Engineer: The target is the beta subunit of methionine-tRNA ligase from Helicobacter, and the binder is an antibody Fv.

Target sequence: MGFLPKSFKQEQKRLKIEDFSKLEIRVGTVIKAEKVPKSSKLLCLQVDFGLETRQILSGIAKYYKPEELIGKQVCALVNLEPKKMLGLESEGMILTAGGVNHLKLIAPIGHINNGAHIE

Starting design: VH: EVQLVESGGGLVQPGRSLRLSCTASGFTFSDYSMSWVRQAPGKGLEWVAEIKNKKENYHTEYAESVKGRFTISRDDSKSIVYLQMNSLRTEDTALYYCTRVDTLLHPQYGYETKAMAVWGKGTTVTVSS VL: DIQMTQSPSSVSASVGDRVTITCRASQSVDIDLNWYQQKPGKAPKLLIYAGDQRHSGVPSRFSGSGSGTDFTLTISSLQPEDFASYFCQQSNSDRYTFGGGTKVEME

This is the structural model for those sequences.
């Protein structure tokens, strides 16, 4: 039986499933990757989601060389508003885990079609 | 509680030396870069020096205005960062803050940046004839 | 060294006003741009890091934007506790530099 104080439970907000349903997360394949000019931290990725390819900027250059990403599948949030950074458009957010010094890309365990919905 | 406590400030004549100390508590000191920032009376902030952590080989960097005169160092066993200030000038008169430099993540881009997340209250150095 | 030009140097404003402070870098700093708040007699506090990320405990009325050389701090509805000085600072290079500061004072 758990005896966690009620105050600890009250500190965590709970979501409704409707909140998660607002996110559009898809599997894509990196088909091109380059360092962003004038940045030591950003990669510019072209990610194939099946019916479309998107340019996505990601600050993962410390952890991944561009060449090792080609052909790899990643997970991306694709219904964010596009942003320009350093004059380049970013049309998504690459999902990662581990935080500073331990960052890892998130990918499906096995191969799946590009554009597959994550739910 | 995370704390940074500076000491060693005082009144000195130009050309003399002072050594500032900053004692850290409440966190794993050896995991963080440490920095000194100064503020002359009624003026803005000026970064002075930084010393990286062990993983970054204790690399040091200095503002041009103090390079060759000031030396930053640290003792991880005592959780102390030092600023040795030699050949002091009147323009070195300031309140000297010790800061902890954190590596913080921009979650949307996975982008790491450095920022001074923790500050001490400062110690006053007055250089006057 | 990267020069940080901050404007305005001061602004007189009333509670409830929108306040906008700009910071321009002499060369690109990516998004390695931080904002600090300093009240009289107190140490600075980190408000915004990486251009637009609020530090823990910072109210949502503070927002940052920009990349490269041009950055903005906005206070959407000024509160009495927001009368203070604000500084931008780049950490893109190994030699950090601060803007000259902006004093936000009561009209």
């Amino acid at each position: 039986m758990g005896f966690l104080p009620k105050s600890f439970k009250q500190e965590q907000k709970r979501l409704k499933i409707e909140d998660f349903s607002k996110l559009e997360i898809r599997v894509g394949t990196v088909i091109k990757a380059e360092k962003v000019p004038k940045s030591s931290k950003l990669l510019c990725l072209q990610v194939d989601f099946g019916l479309e390819t998107r340019q996505i900027l990601s600050g993962i250059a410390k952890y991944y060389k561009p060449e090792e990403l080609i052909g790899k599948q990643v997970c991306a949030l694709v219904n964010l508003e596009p942003k320009k950074m350093l004059g380049l458009e970013s049309e998504g957010m690459i999902l990662t885990a581990g935080g500073v010094n331990h960052l890892k890309l998130i990918a499906p365990i096995g191969h799946i079609n590009n554009g597959a919905h994550i739910e | 509680e995370v704390q940074l406590v500076e000491s060693g400030g005082g009144l000195v004549q130009p050309g003399r030396s002072l050594r500032l100390s900053c004692t850290a508590s409440g966190f794993t000191f050896s995991d963080y870069s440490m920095s000194w920032v100064r503020q002359a009376p009624g003026k803005g902030l000026e970064w002075v020096a930084e010393i990286k952590n062990k993983k970054e080989n204790y690399h040091t960097e200095y503002a041009e205005s103090v390079k060759g005169r000031f030396t930053i160092s640290r003792d991880d066993s005592k959780s102390i960062v030092y600023l040795q200030m030699n050949s002091l000038r009147t323009e070195d008169t300031a309140l000297y803050y010790c800061t902890r430099v954190d590596t913080l993540l921009h979650p949307q881009y996975g982008y790491e940046t450095k920022a001074m997340a923790v500050w001490g209250k400062g110690t006053t150095v007055t250089v006057s004839s | 060294d990267i020069q940080m030009t901050q404007s305005p140097s001061s602004v007189s404003a009333s509670v409830g006003d929108r306040v906008t402070i700009t910071c321009r870098a002499s060369q690109s700093v990516d998004i390695d741009l931080n904002w600090y708040q300093q009240k009289p007699g107190k140490a600075p506090k980190l408000l915004i890091y990486a251009g637009d990320q609020r530090h823990s405990g910072v109210p949502s009325r503070f927002s940052g934007s920009g990349s490269g050389t041009d950055f903005t701090l906005t206070i959407s509805s000024l509160q009495p506790e927001d009368f203070a000085s604000y500084f931008c600072q780049q950490s893109n290079s190994d030699r950090y530099t601060f803007g000259g500061g902006t004093k936000v004072e009561m009209e």

What does the site look like?

Analyst: It combines strands, carrying Leu57, Ser58, Lys83 and Met85, with loops around Lys41, Gly59, Met93 and Val100. Unprefixed residues are the target's, while H: and L: mark the antibody's heavy and light chains, each numbered sequentially. All structures and binding changes here are computed predictions, not measurements. Each mutant is compared with the parent sequence, the best design so far.

Engineer: In CDR-L1, L:Ile31 rests against Met85. Does L:Ile31Phe help, hurt, or make no difference?

Analyst: It is predicted to hurt. The ring keeps Met85 and adds Leu42 and Leu86, but contacts shift elsewhere, with L:Ser67 losing Met85. The extra bulk may unsettle the surrounding fit.

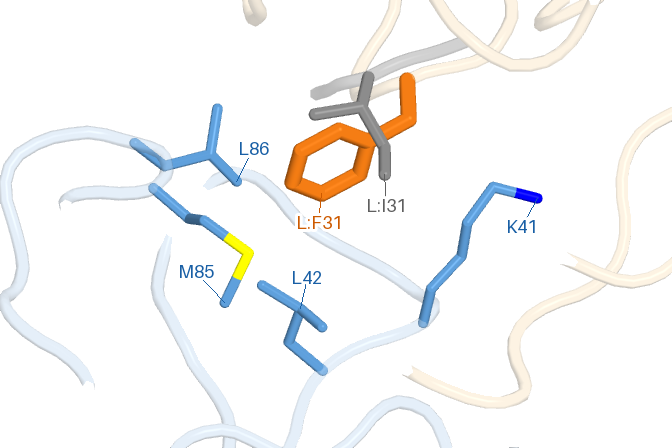
L:Ile31Phe beside Leu42, Met85 and Leu86, with the old side chain gray, the new one orange and target residues blue. Each close-up shows one of several predicted models, with close polar atoms joined by dashes; the discussion ignores those that don't recur across predictions.

Engineer: In CDR-H3, H:Tyr109 touches Met85 and shares a backbone hydrogen bond with Gly59. H:Glu112 forms a salt bridge with Lys62, hydrogen-bonds to Tyr63 and Lys41, and touches Val100. Does H:Tyr109Phe + H:Glu112Ala gain affinity?

Analyst: No, predicted affinity is about unchanged. H:Phe109 keeps its partners and adds Leu57 and Lys83. H:Ala112 retains Val100 and its backbone bond to Lys41, but loses Lys62 and Tyr63. Either the hydroxyl and carboxylate matter little, or the edits offset each other.

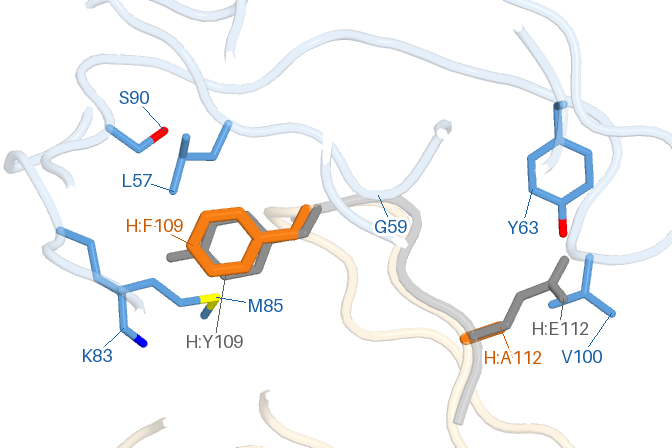
H:Tyr109Phe + H:Glu112Ala with Leu57, Tyr63, Lys83, Met85 and Val100.

Engineer: H:Gly110 only grazes Gly59 and Leu103. Is H:Gly110Asn favourable or unfavourable for binding?

Analyst: Favourable in the prediction, so it joins the parent sequence. The asparagine hydrogen-bonds to Ser58, Thr96 and the Ile94 backbone, and lies against Ile60. It probably fills space that glycine leaves empty, with an amide suited to the polar groups there.

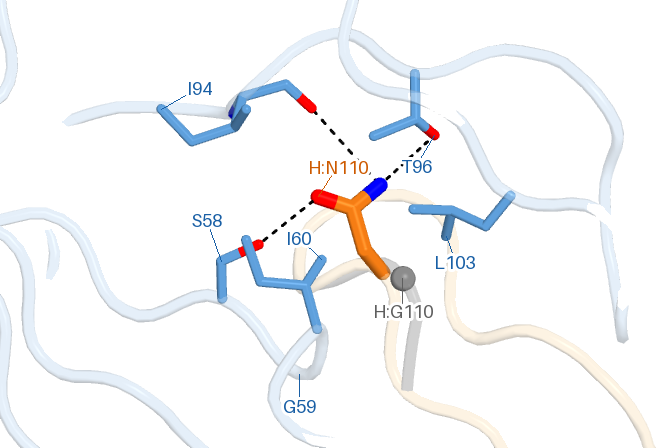
H:Gly110Asn among Ser58, Ile60, Ile94 and Thr96.

Engineer: H:Asn110 makes those bonds, and L:Asp30 hydrogen-bonds to Ser39. Is H:Asn110Leu + L:Asp30Ile better, worse, or a tie?

Analyst: A predicted tie. Both positions lose their hydrogen bonds, but H:Leu110 meets Ile60 and Ile94, while L:Ile30 touches Ser39 and Leu86. Nonpolar contact may repay the loss, though the two effects cannot be separated.

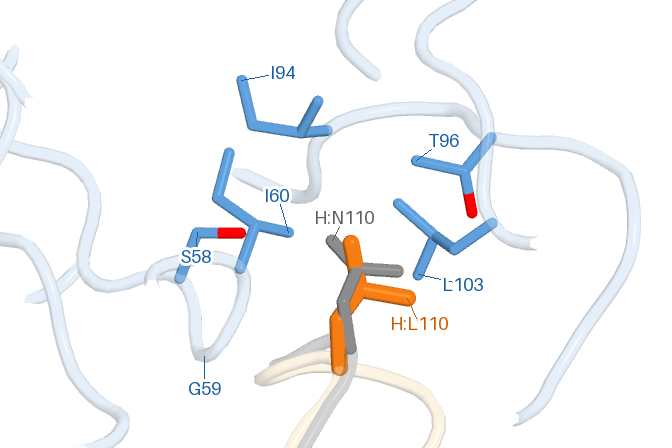
H:Asn110Leu among Ser58, Ile60, Ile94 and Thr96.

Engineer: L:Asp94, in CDR-L3, has no consistent contact with the target. Is L:Asp94Glu a stronger binder than the parent sequence, or a weaker one?

Analyst: Neither; it is expected to bind equivalently. Glutamate also finds no lasting partner, so lengthening the side chain while keeping its charge probably changes little.

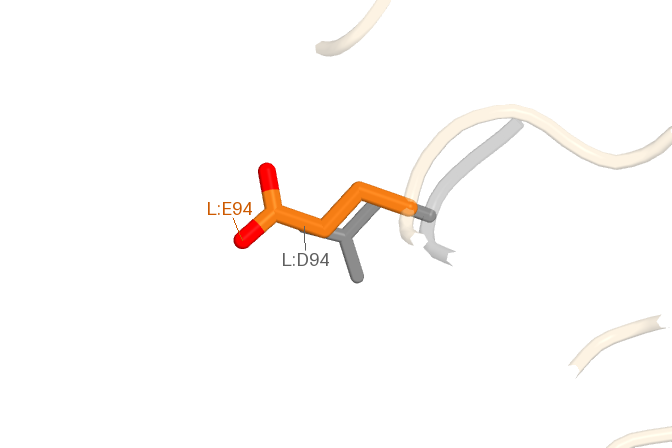
L:Asp94Glu, with no target residue near enough to draw.

Engineer: H:Tyr109 lies against Met85, its backbone bonded to Gly59. How would you rate H:Tyr109Lys: helps, hurts, or neutral?

Analyst: It hurts predicted binding badly. Both contacts survive, while L:Ser67 loses Met85 and H:Gln108 gains Met93, which hardly explains so large a drop. Plausibly, a flexible, positive side chain replaces a ring poorly beside nonpolar Met85 and positive Lys83.

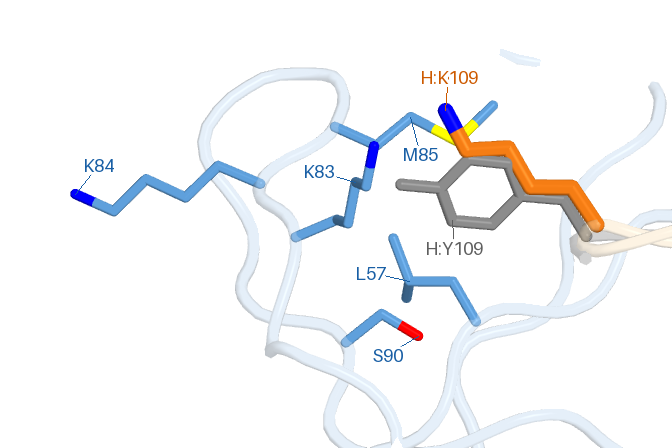
H:Tyr109Lys near Leu57, Lys83 and Met85.

Engineer: Next door, H:Gln108 leans on Leu80. Is H:Gln108Ser a gain-of-affinity substitution?

Analyst: No, computed affinity stays about the same. Serine gives up Leu80 and merely brushes Gly92 and Met93, suggesting that the glutamine contributes little.

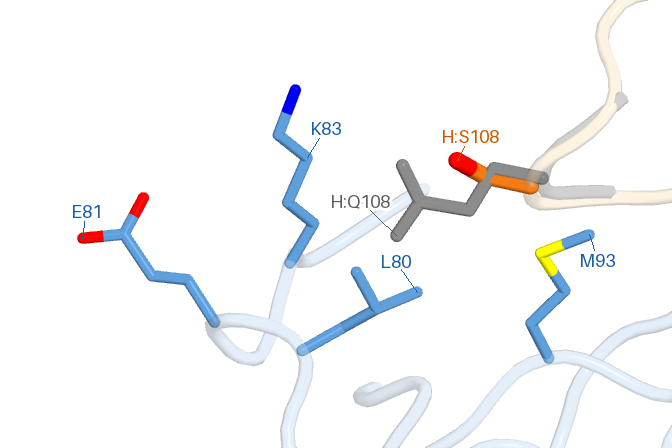
H:Gln108Ser near Leu80, Glu81, Lys83 and Met93.

Engineer: H:Asn110 bonds to Ser58, Ile94 and Thr96, and H:Tyr111 sits against Lys41 and Leu42. Is H:Asn110Leu + H:Tyr111Asn favourable or unfavourable?

Analyst: Strongly unfavourable, as modelled. H:Leu110 touches Ile60 and Thr96, but H:Asn111 scarcely reaches Lys41 and Gly59. New contacts from H:Leu105 to Val100 and H:Gln108 to Met93 do not rescue it. Losing the ring is the likelier cause, since H:Leu110 also appears in a tie, although L:Ile30 could mask a cost there.

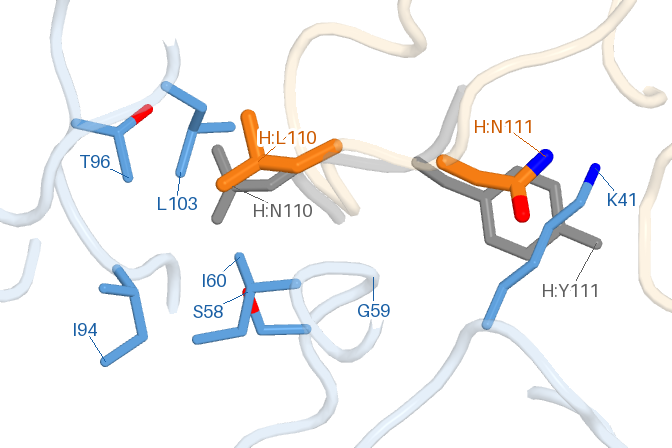
H:Asn110Leu + H:Tyr111Asn with Lys41, Gly59, Ile60 and Thr96.

Engineer: Back to H:Tyr109, with its Met85 contact and Gly59 bond. Which tag fits H:Tyr109Trp: better, worse, or tie?

Analyst: Tie, by prediction. Tryptophan keeps both and adds Leu57 and Lys83, as phenylalanine does. The position seems to want an aromatic ring without rewarding a larger one.

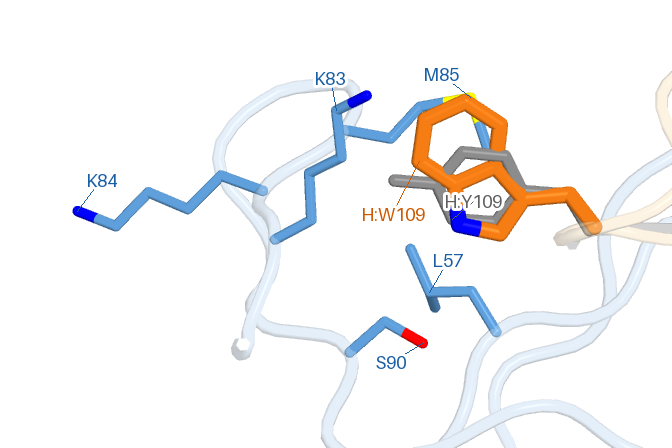
H:Tyr109Trp near Leu57, Lys83 and Met85.

Engineer: The parent sequence still has H:Asn110 bonded to Ser58, Ile94 and Thr96, and H:Tyr111 on Lys41 and Leu42. Is H:Asn110Phe + H:Tyr111Met a stronger binder or a weaker one?

Analyst: A much weaker one in the prediction. H:Phe110 trades the hydrogen bonds for contact with Met93, Thr96 and Leu103, while H:Met111 still reaches Lys41 and Leu42. Phenylalanine may be too bulky, methionine may poorly replace a flat ring, or both.

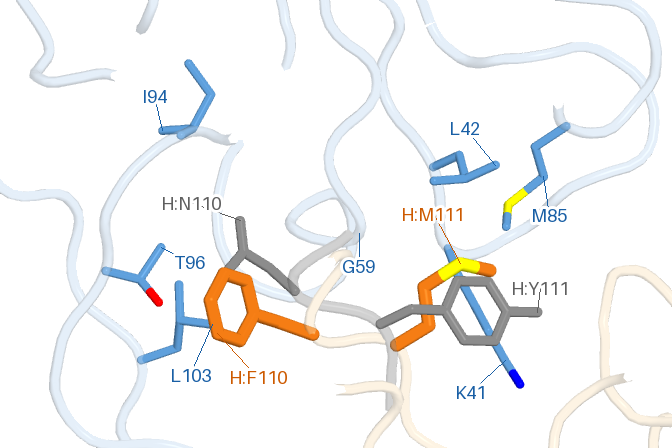
H:Asn110Phe + H:Tyr111Met with Lys41, Leu42, Thr96 and Leu103.

Engineer: H:Pro107 just skims Met93, and H:Gln108 touches Leu80. Does H:Pro107Phe + H:Gln108Val help, hurt, or come out neutral?

Analyst: It is predicted to be neutral. H:Phe107 still hardly engages Met93, and H:Val108 exchanges Leu80 for Met93. Added nonpolar surface apparently earns little here.

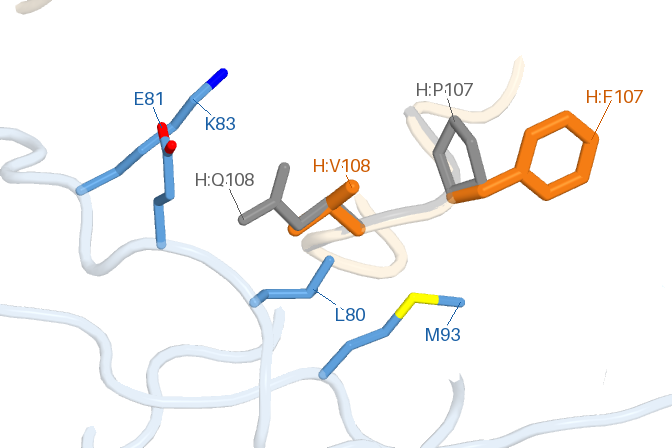
H:Pro107Phe + H:Gln108Val near Leu80 and Met93.

Engineer: L:Asp30 touches Ser39 and hydrogen-bonds to it. Does L:Asp30Glu gain affinity?

Analyst: Yes, predicted affinity improves, and the edit is carried forward. Glutamate keeps the Ser39 bond and also reaches Leu86. Its extra methylene probably allows both, whereas aspartate offers only the bond and isoleucine reaches Leu86 without it.

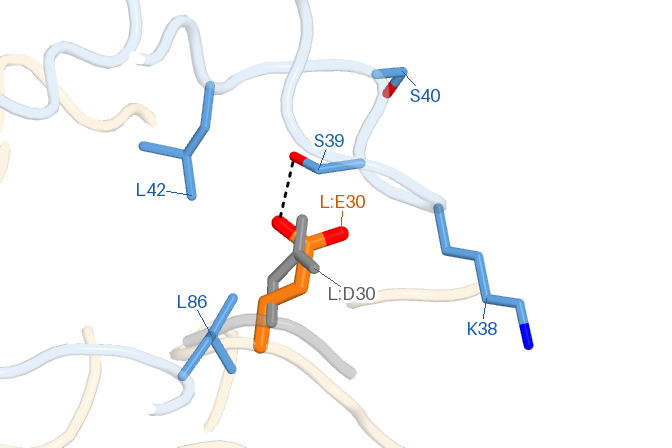
L:Asp30Glu beside Ser39, Ser40 and Leu86.

Engineer: H:Gln108 rests on Leu80, while H:Glu112 pairs with Lys62 and contacts Lys41, Tyr63 and Val100. Is H:Gln108Arg + H:Glu112Tyr favourable or unfavourable?

Analyst: Favourable, as computed, and both enter the parent sequence. H:Arg108 lies along Leu80 and Lys83 and hydrogen-bonds to the backbones of Glu81 and Ser90. H:Tyr112 loses Lys62 and Tyr63, keeps the Lys41 bond, covers Gly99 and Val100, and bonds to the Val100 backbone. Elsewhere, H:Lys55 gains Asn101 and H:Asn110 loses its Thr96 bond. Reaching the target's backbone may explain the gain, but neither edit can be credited alone.

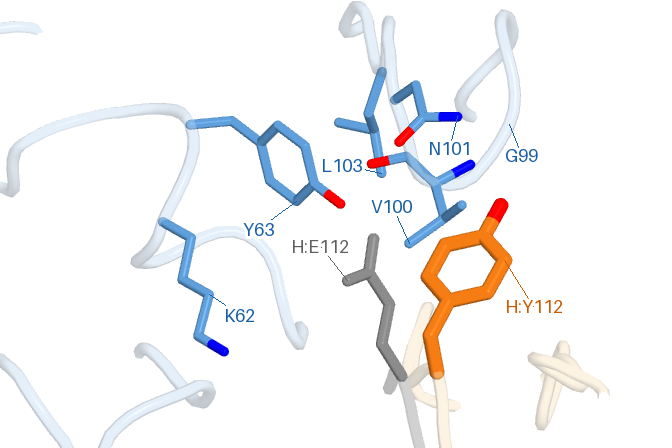
H:Glu112Tyr with Lys62, Tyr63, Gly99 and Val100.

Engineer: H:Pro107 remains at the fringe of Met93. Does H:Pro107Leu make a stronger binder or a weaker one?

Analyst: Neither; modelled binding is about equal. Leucine does settle against Met93, but that contact seems to add little.

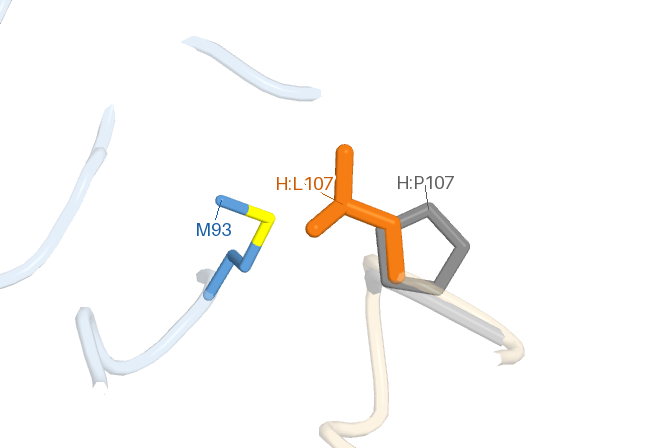
H:Pro107Leu beside Met93.

Engineer: Which design is best overall?

Analyst: The one carrying H:Gln108Arg + H:Gly110Asn + H:Glu112Tyr + L:Asp30Glu. It is predicted to bind far better than the start, with a confidently modelled interface.

Final design: VH: EVQLVESGGGLVQPGRSLRLSCTASGFTFSDYSMSWVRQAPGKGLEWVAEIKNKKENYHTEYAESVKGRFTISRDDSKSIVYLQMNSLRTEDTALYYCTRVDTLLHPRYNYYTKAMAVWGKGTTVTVSS VL: DIQMTQSPSSVSASVGDRVTITCRASQSVEIDLNWYQQKPGKAPKLLIYAGDQRHSGVPSRFSGSGSGTDFTLTISSLQPEDFASYFCQQSNSDRYTFGGGTKVEME

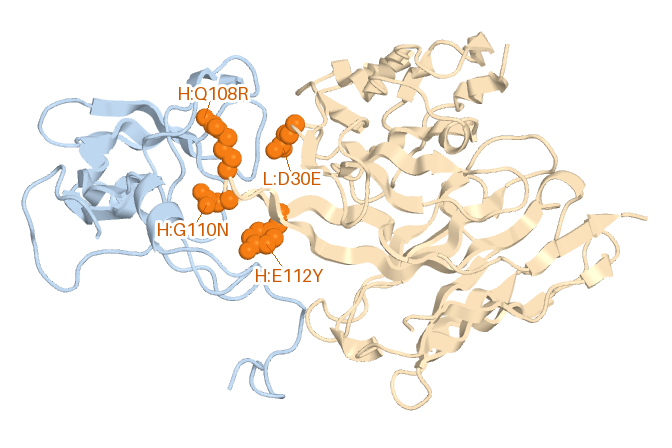
The whole final complex, with the target pale blue, the binder pale orange and side chains that differ from the start as orange spheres.

Engineer: So what does this target want from a binder?

Analyst: The predictions favour an interface carried by CDR-H3. That means an aromatic ring at H:109 over Met85, with its backbone bonded to Gly59, asparagine at H:110 reaching Ser58 and Ile94, and probably tyrosine at H:111 against Lys41 and Leu42. On either side, H:Arg108 and H:Tyr112 are favoured as a pair.

On the light chain, they favour glutamate at L:30, spanning Ser39 and Leu86, and isoleucine at L:31. L:Asp32 and L:Asp52 form salt bridges with Lys41 and Lys83, though no mutant tests them.

They argue against lysine at H:109, phenylalanine at L:31, and replacing H:Asn110 and H:Tyr111 together. Extra contact alone, as at H:107, is no assurance of better predicted binding.